Minibinder variants against an HTH iclR-type domain-containing protein

The binder covered a largely helical, hydrophobic surface on an HTH iclR-type domain-containing protein from Burkholderiales. Methionine, leucine, valine and cysteine side chains made up much of this patch, which also took in an aspartate, an arginine and a short loop. The 89-residue minibinder lay against it with its first two helices. All structures and outcomes described here were predicted by computation, and none was measured in an experiment.

Target sequence: MHKPIAHQIDAYVVDTLMADLCGHDRRPSAFLVYLCLACEAQRRRAEAVPLSLQEIATRTGLAKSTVQTAIRHLKRRGLLDADQVATTAAPLRRVVMPWRDS

Starting binder sequence: SLPDKRFDKRVDAYLDPVLWIAKLNGPMAEQYAKILLQILQNYIKTNADKYSPEVLERARKKYKKAAKKILKLLAKGKKEREKAAKKHQ

Backbone model:
Amino acid sequence: MHKPIAHQIDAYVVDTLMADLCGHDRRPSAFLVYLCLACEAQRRRAEAVPLSLQEIATRTGLAKSTVQTAIRHLKRRGLLDADQVATTAAPLRRVVMPWRDS
Amino acid sequence: SLPDKRFDKRVDAYLDPVLWIAKLNGPMAEQYAKILLQILQNYIKTNADKYSPEVLERARKKYKKAAKKILKLLAKGKKEREKAAKKHQ
């Protein structure tokens, strides 16, 4: 029996990233936005996902402005690809896992 | 191995954001919270050989109590979202 893809989140997310973003940075909104993007990327089996600020806000229950601030922080930390400008209806957002790649 | 005191605090630090997610009550709150609870349960299990039986039992009880509260909040939040959706139909 295969586990659903949505339940195969990297253990590093809990062991290190959760404590880092929620504790050290005091930005639990950034962690929640990261989780939202990671779950969607896993569900789609894709590296980049087309989610607008409003779609992320709706899914997470966060205010849109909070999502925008969270995304800025994630880009600063190298957890989200900074170059997301696309000509599509929604920005393509690529979650980065720096602990996996050199 | 990690000190017993640090493990207790780490379990709290992981459960607090999950509780917060449940309280936000976004439509995906149940999915996010359940993923995180499963990962935390596995974290406690895979670290069982590093800590005293007393610390492990305390962590398991803490997890169980918090998970029950979180799942109750998720169920309540789901009912609230369903009630709101019917009002707008």
């Amino acid at each position: 029996m295969h586990k659903p893809i949505a339940h195969q989140i990297d253990a590093y997310v809990v062991d290190t990233l959760m404590a880092d973003l929620c504790g050290h940075d005091r930005r639990p909104s950034a962690f929640l936005v990261y989780l939202c993007l990671a779950c969607e990327a896993q569900r789609r089996r894709a590296e980049a996902v087309p989610l607008s600020l409003q779609e992320i806000a709706t899914r997470t229950g966060l205010a849109k402005s909070t999502v925008q601030t969270a995304i800025r922080h994630l880009k600063r930390r190298g957890l989200l690809d900074a170059d997301q400008v696309a000509t599509t209806a929604a920005p393509l957002r690529r979650v980065v896992m720096p602990w996996r790649d050199s | 191995s990690l000190p017993d005191k640090r493990f207790d605090k780490r379990v709290d630090a992981y459960l607090d954001p999950v509780l917060w997610i449940a309280k936000l009550n976004g439509p995906m709150a149940e999915q996010y919270a359940k993923i995180l609870l499963q990962i935390l349960q596995n974290y406690i299990k895979t670290n069982a050989d590093k800590y005293s039986p007393e610390v492990l039992e305390r962590a398991r009880k803490k997890y169980k109590k918090a998970a029950k509260k979180i799942l109750k909040l998720l169920a309540k939040g789901k009912k609230e979202r369903e009630k709101a959706a019917k009002k707008h139909q």

1. The mutation I35M, in binder helix 2, was expected to help. Isoleucine had rested against target A6, whereas methionine reached target I9, L35 and C39. Its longer, more flexible side chain probably suited this hydrophobic cluster better. Elsewhere, binder Y14 picked up target A19 and binder Y32 left target T60. This variant became the working design.

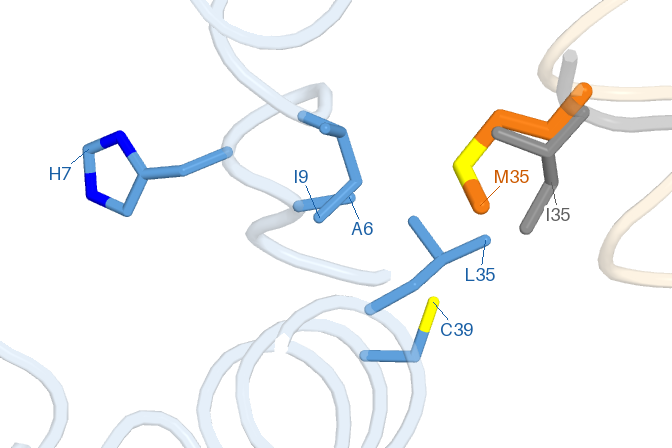
Binder mutation I35M, with the old side chain in gray, the new one in orange, and target A6, I9, L35 and C39 in blue. Dashes in these pictures mark polar contacts in a single prediction; a bond that most other predictions lack is treated as absent in the text.

2. With W20A, in helix 1, predicted binding was far weaker. The tryptophan had spread across target P28, S29, L32 and L62, a surface that alanine's methyl group is presumably too small to cover. The variant could not be placed reliably on the target, and W20 stayed.

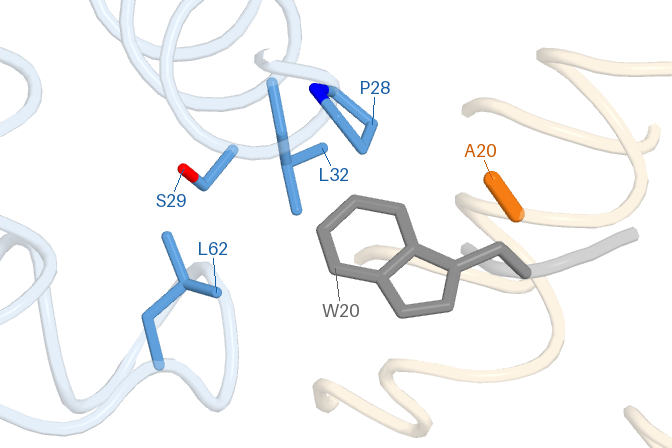
W20A beside target P28, S29, L32 and L62.

3. L24V, G26Y and Y43F together were predicted to diminish binding sharply. Binder L24 had leaned on target L62, G26 in the loop between the helices had grazed target R59, T60 and G61, and Y43 had lain against target D15. No dependable complex emerged. A shortened side chain, a crowded loop or a missing hydroxyl could each have contributed.

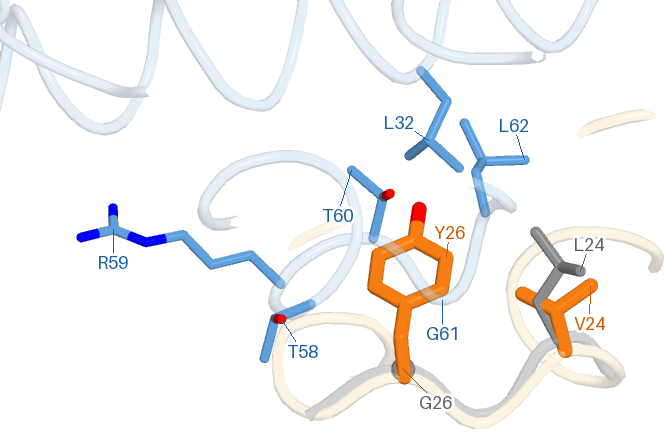
G26Y and L24V overlaid on the earlier pose, near target L32 and T58 through L62.

4. The pair G26N and M28D was expected to hurt badly. Binder M28, early in helix 2, had nestled against target R59 and shared a backbone hydrogen bond with it. Aspartate might seem a natural partner for that arginine, but the variant's placement was too uncertain to show any pairing, and the loop mutation could equally have been responsible.

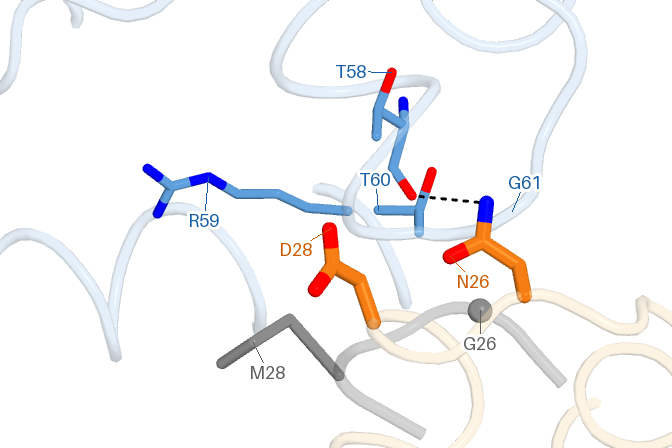
G26N and M28D with target T58, R59, T60 and G61.

5. Predicted binding was much weaker for I21V, L24I and Y43A. Binder V21 still met target L32, position 24 moved from target L62 to G61, and A43 lost the tyrosine's contact with target D15 without finding a stable replacement. Binder M35 gained target I5. Reduced packing was a plausible cause, though the mutations' effects could not be separated, and none was kept.

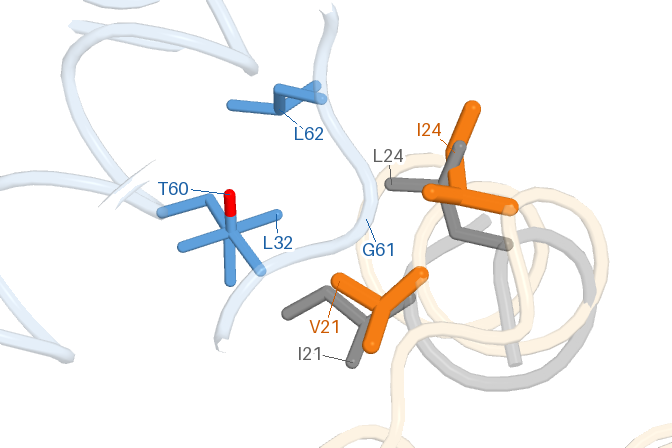
L24I and I21V near target L32, T60, G61 and L62.

6. Combining P17S, M28H and Y43K was predicted to boost binding. Binder K43 formed a salt bridge with target D15, where tyrosine had only packed. H28 preserved the packing and backbone hydrogen bond with target R59, while S17 merely brushed target M18 and C22, on which proline had rested. Binder I39 gained target A6, although binder Y14 lost target A19 and its hydrogen bond to the D15 backbone, and binder L36 lost target F31. The charge pair was an appealing explanation, but this variant alone could not establish it. All three mutations entered the working design.

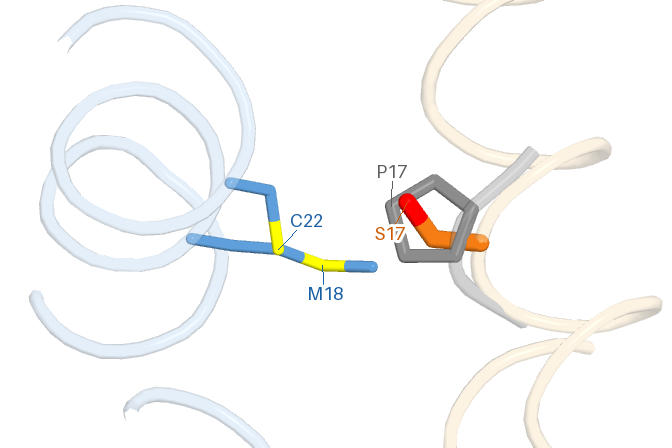
P17S next to target M18 and C22.

7. W20A, now in the updated working design, was expected to hurt. Alanine retained target P28 but gave up S29, L32 and L62. Binder S17 and I21 settled against target C22, yet I21 lost target L32 and binder H28 lost its hydrogen bond to target R59. The large ring thus appeared to support neighbouring contacts as well as its own.

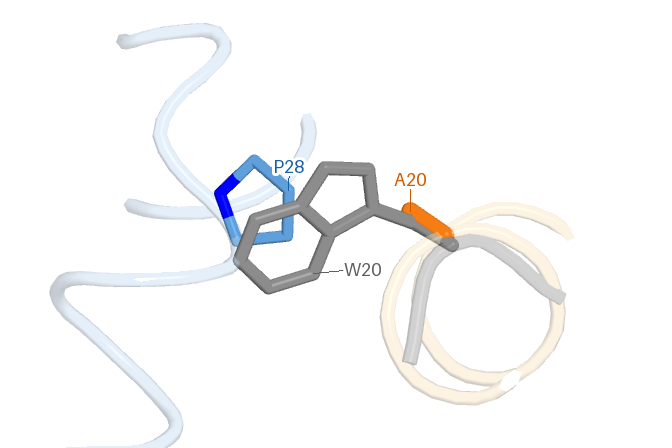
W20A and target P28, with the old binder overlaid on the new pose.

8. I21V alone made predicted binding far weaker. Isoleucine in helix 1 had touched target L32, and the valine variant had no well-defined position on the target. The loss of a single carbon apparently mattered here, which may also account for some of the decline in variant 5.

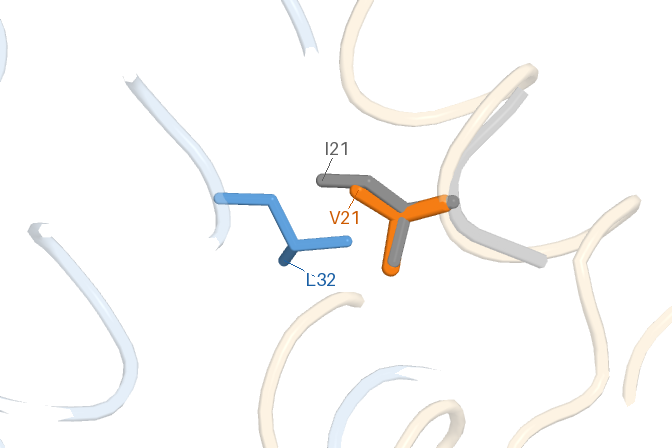
I21V beside target L32.

9. Y32I, L36H and I39L, all in helix 2, were predicted to diminish binding greatly. Binder Y32 had covered target L32, L35, C36 and C39, while binder L36 had met target M18 and binder I39 had met target A6 and V14. The new contacts could not be trusted. Polar histidine in a hydrophobic face was one suspect, but it was not tested alone.

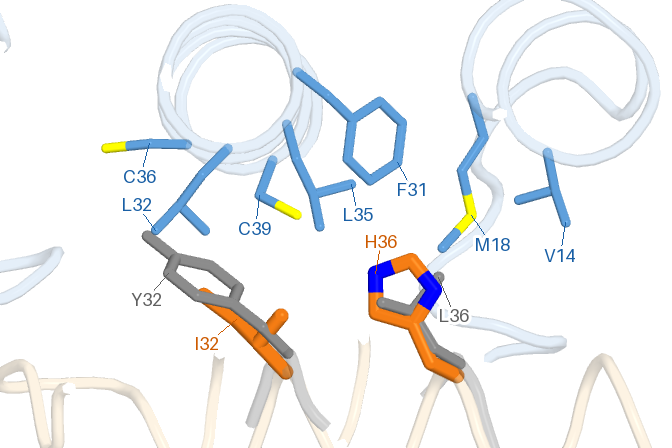
Y32I and L36H overlaid on the earlier pose, with target M18, L32, L35, C36 and C39.

10. For Y14V, in helix 1, predicted binding was weaker. The valine kept target M18 but no longer reached target V14. Binder L36 gained target F31 and L35, while binder I39 lost target A6. The aromatic ring probably spanned this stretch of helix better than a short, branched side chain, and tyrosine was retained.

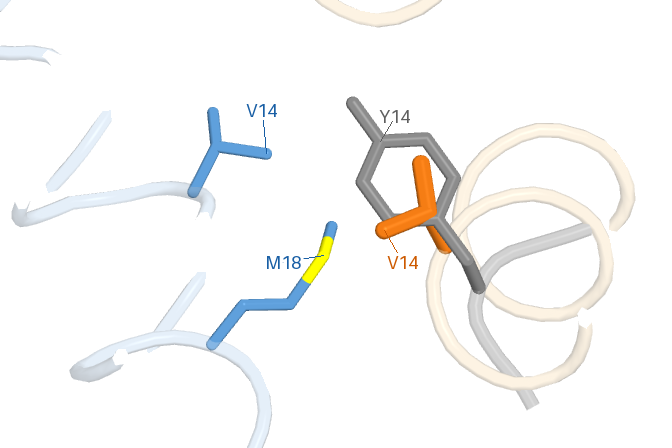
Binder Y14V against target V14 and M18.

11. M35R with K43H was expected to hurt considerably. The model gave no convincing arrangement, so only the old contacts offered clues. Arginine put a charge where methionine had sat among target I9, L35 and C39. Histidine, shorter than lysine and mostly neutral, was unlikely to sustain the salt bridge to target D15.

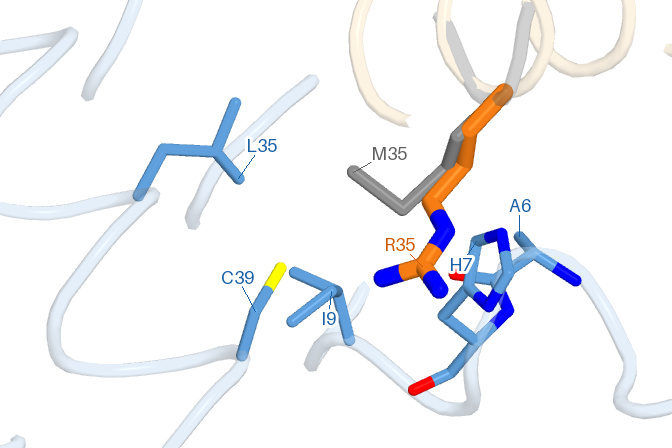
M35R overlaid on the earlier pose, near target A6, H7, I9, L35 and C39.

12. I21L was predicted to diminish binding steeply. The isoleucine had met target L32, but with leucine the complex was unresolved. Since the two residues are the same size, this result and I21V together suggested that both branching and length mattered at this position.

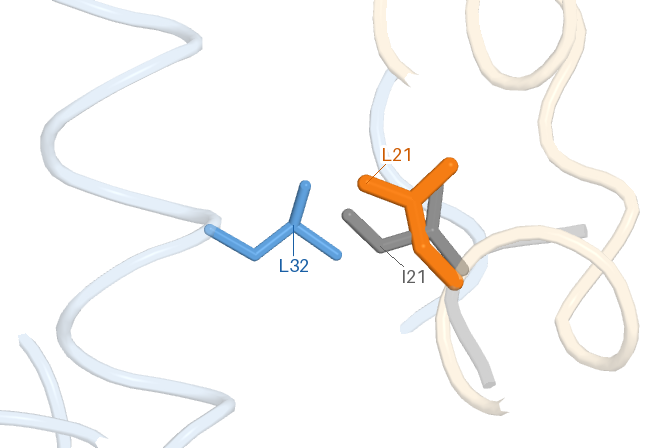
I21L alongside target L32.

13. A29Y, in helix 2, left predicted binding much weaker. Alanine had made only glancing contact with target R59, and the variant found no reliable fit. There was probably too little room for a tyrosine ring at this spot.

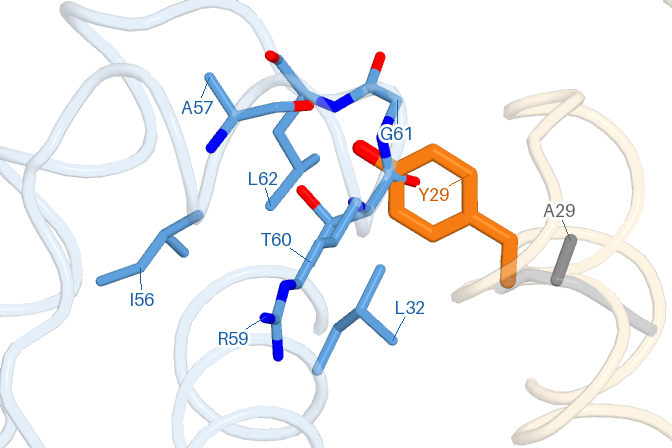
A29Y overlaid on the earlier pose, among target L32, I56, R59, T60 and L62.

14. The reversion K43Y was expected to hurt a great deal. Tyrosine lay against target A11 and V14 and hydrogen-bonded to target D15, but the salt bridge was gone, as was the backbone bond between binder H28 and target R59. New packing of binder L36 against target F31 and L35 did not compensate. This single mutation supported a real contribution from lysine in variant 6, most likely through its charge.

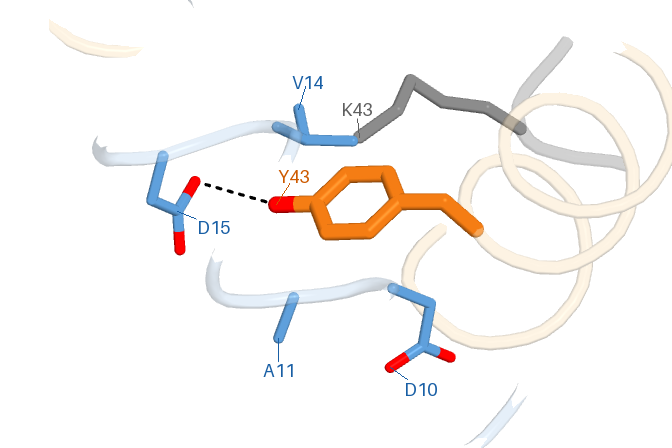
K43Y with target D10, A11, V14 and D15.

15. Predicted binding was far weaker with K43E. The lysine that had paired with target D15 became an acid, and no credible bound arrangement remained. Repulsion between the carboxylates, on top of the lost salt bridge, was the likely reason.

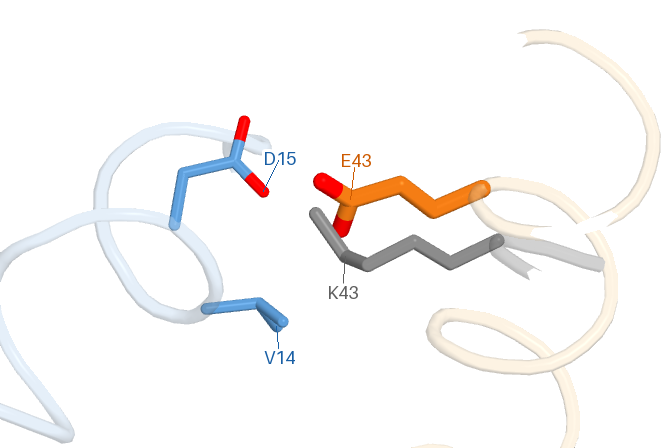
K43E near target V14 and D15.

16. H28V, Q31V and K43Y were together predicted to diminish binding severely. Binder H28 had engaged target R59, and Q31 had only skimmed target C39, but where their replacements sat was uncertain. K43Y had been very costly alone, so little could be concluded about either valine.

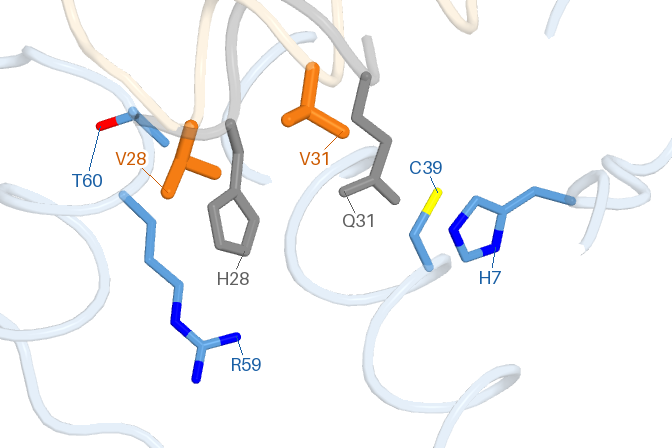
H28V and Q31V with target H7, C39, R59 and T60.

17. I39T, in helix 2, was expected to hurt substantially. Isoleucine had fitted against target A6 and V14, whereas the threonine variant could not be positioned with confidence. A smaller side chain bearing a hydroxyl was probably a poor match for those nonpolar neighbours.

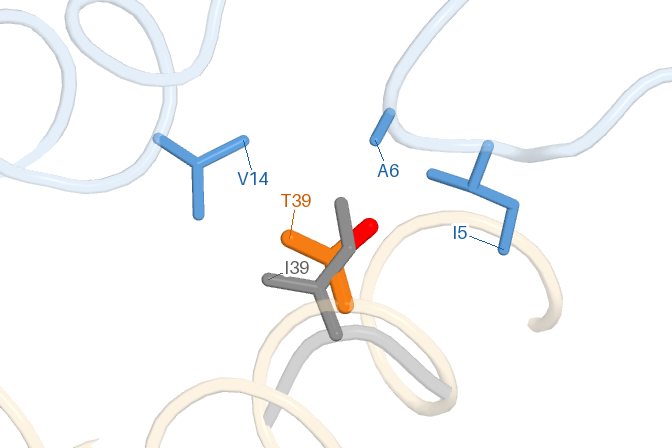
I39T beside target I5, A6 and V14.

18. With G26T and Y32V, predicted binding was stronger. Where glycine had only grazed the target, binder T26 hydrogen-bonded to the backbone of target T60 and rested on G61. Binder V32 kept target L32 and L35 but let go of C36 and C39. The binder also shifted, bringing its S17 against target M18 and C22 and its I21 against M18, while its W20 left target L32 and L62 and its P27 left target R59. The new loop bond and the slimmer side chain may have allowed a better seating, though neither was tested alone. Both mutations were kept.

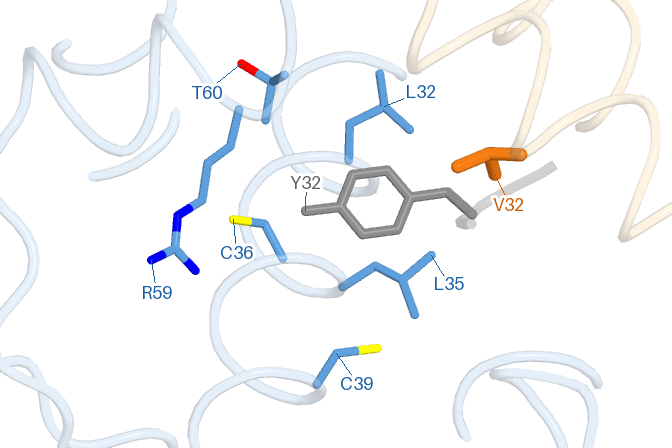
Y32V with target L32, L35, C36, C39, R59 and T60.

Variant 18 was the best design overall. It carried P17S, G26T, M28H, Y32V, I35M and Y43K, its interface was modelled with confidence, and its predicted binding was far stronger than that of the start.

Final binder sequence: SLPDKRFDKRVDAYLDSVLWIAKLNTPHAEQVAKMLLQILQNKIKTNADKYSPEVLERARKKYKKAAKKILKLLAKGKKEREKAAKKHQ

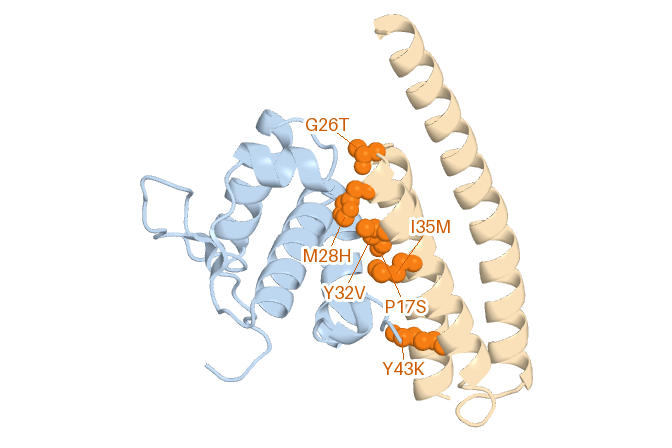
The final complex, with the target in pale blue, the binder in pale orange and side chains that differ from the start as orange spheres.

Against this target, the predictions favored a closely fitted hydrophobic face flanked by polar anchors. On binder helix 1, that meant aromatic Y14 against target V14 and M18, bulky W20 against target P28, and isoleucine at 21, which finally sat against target M18, C22 and F31. Binder L24 came to cover target P28, S29, L32 and L62. On helix 2, nonpolar V32, M35, L36 and I39 completed the face, with methionine preferred to isoleucine at 35, although its partner in the final complex was target I5. The best-supported anchor was a positively charged lysine at binder position 43, opposite target D15. The other, binder T26 bonded to the backbone of target T60, was favored in combination with V32.

The predictions argued against shrinking the binder's aromatics at 14 and 20, exchanging I21 even for valine or leucine, placing a large ring at 29, putting a small polar residue at 39, and removing or reversing the positive charge at 43.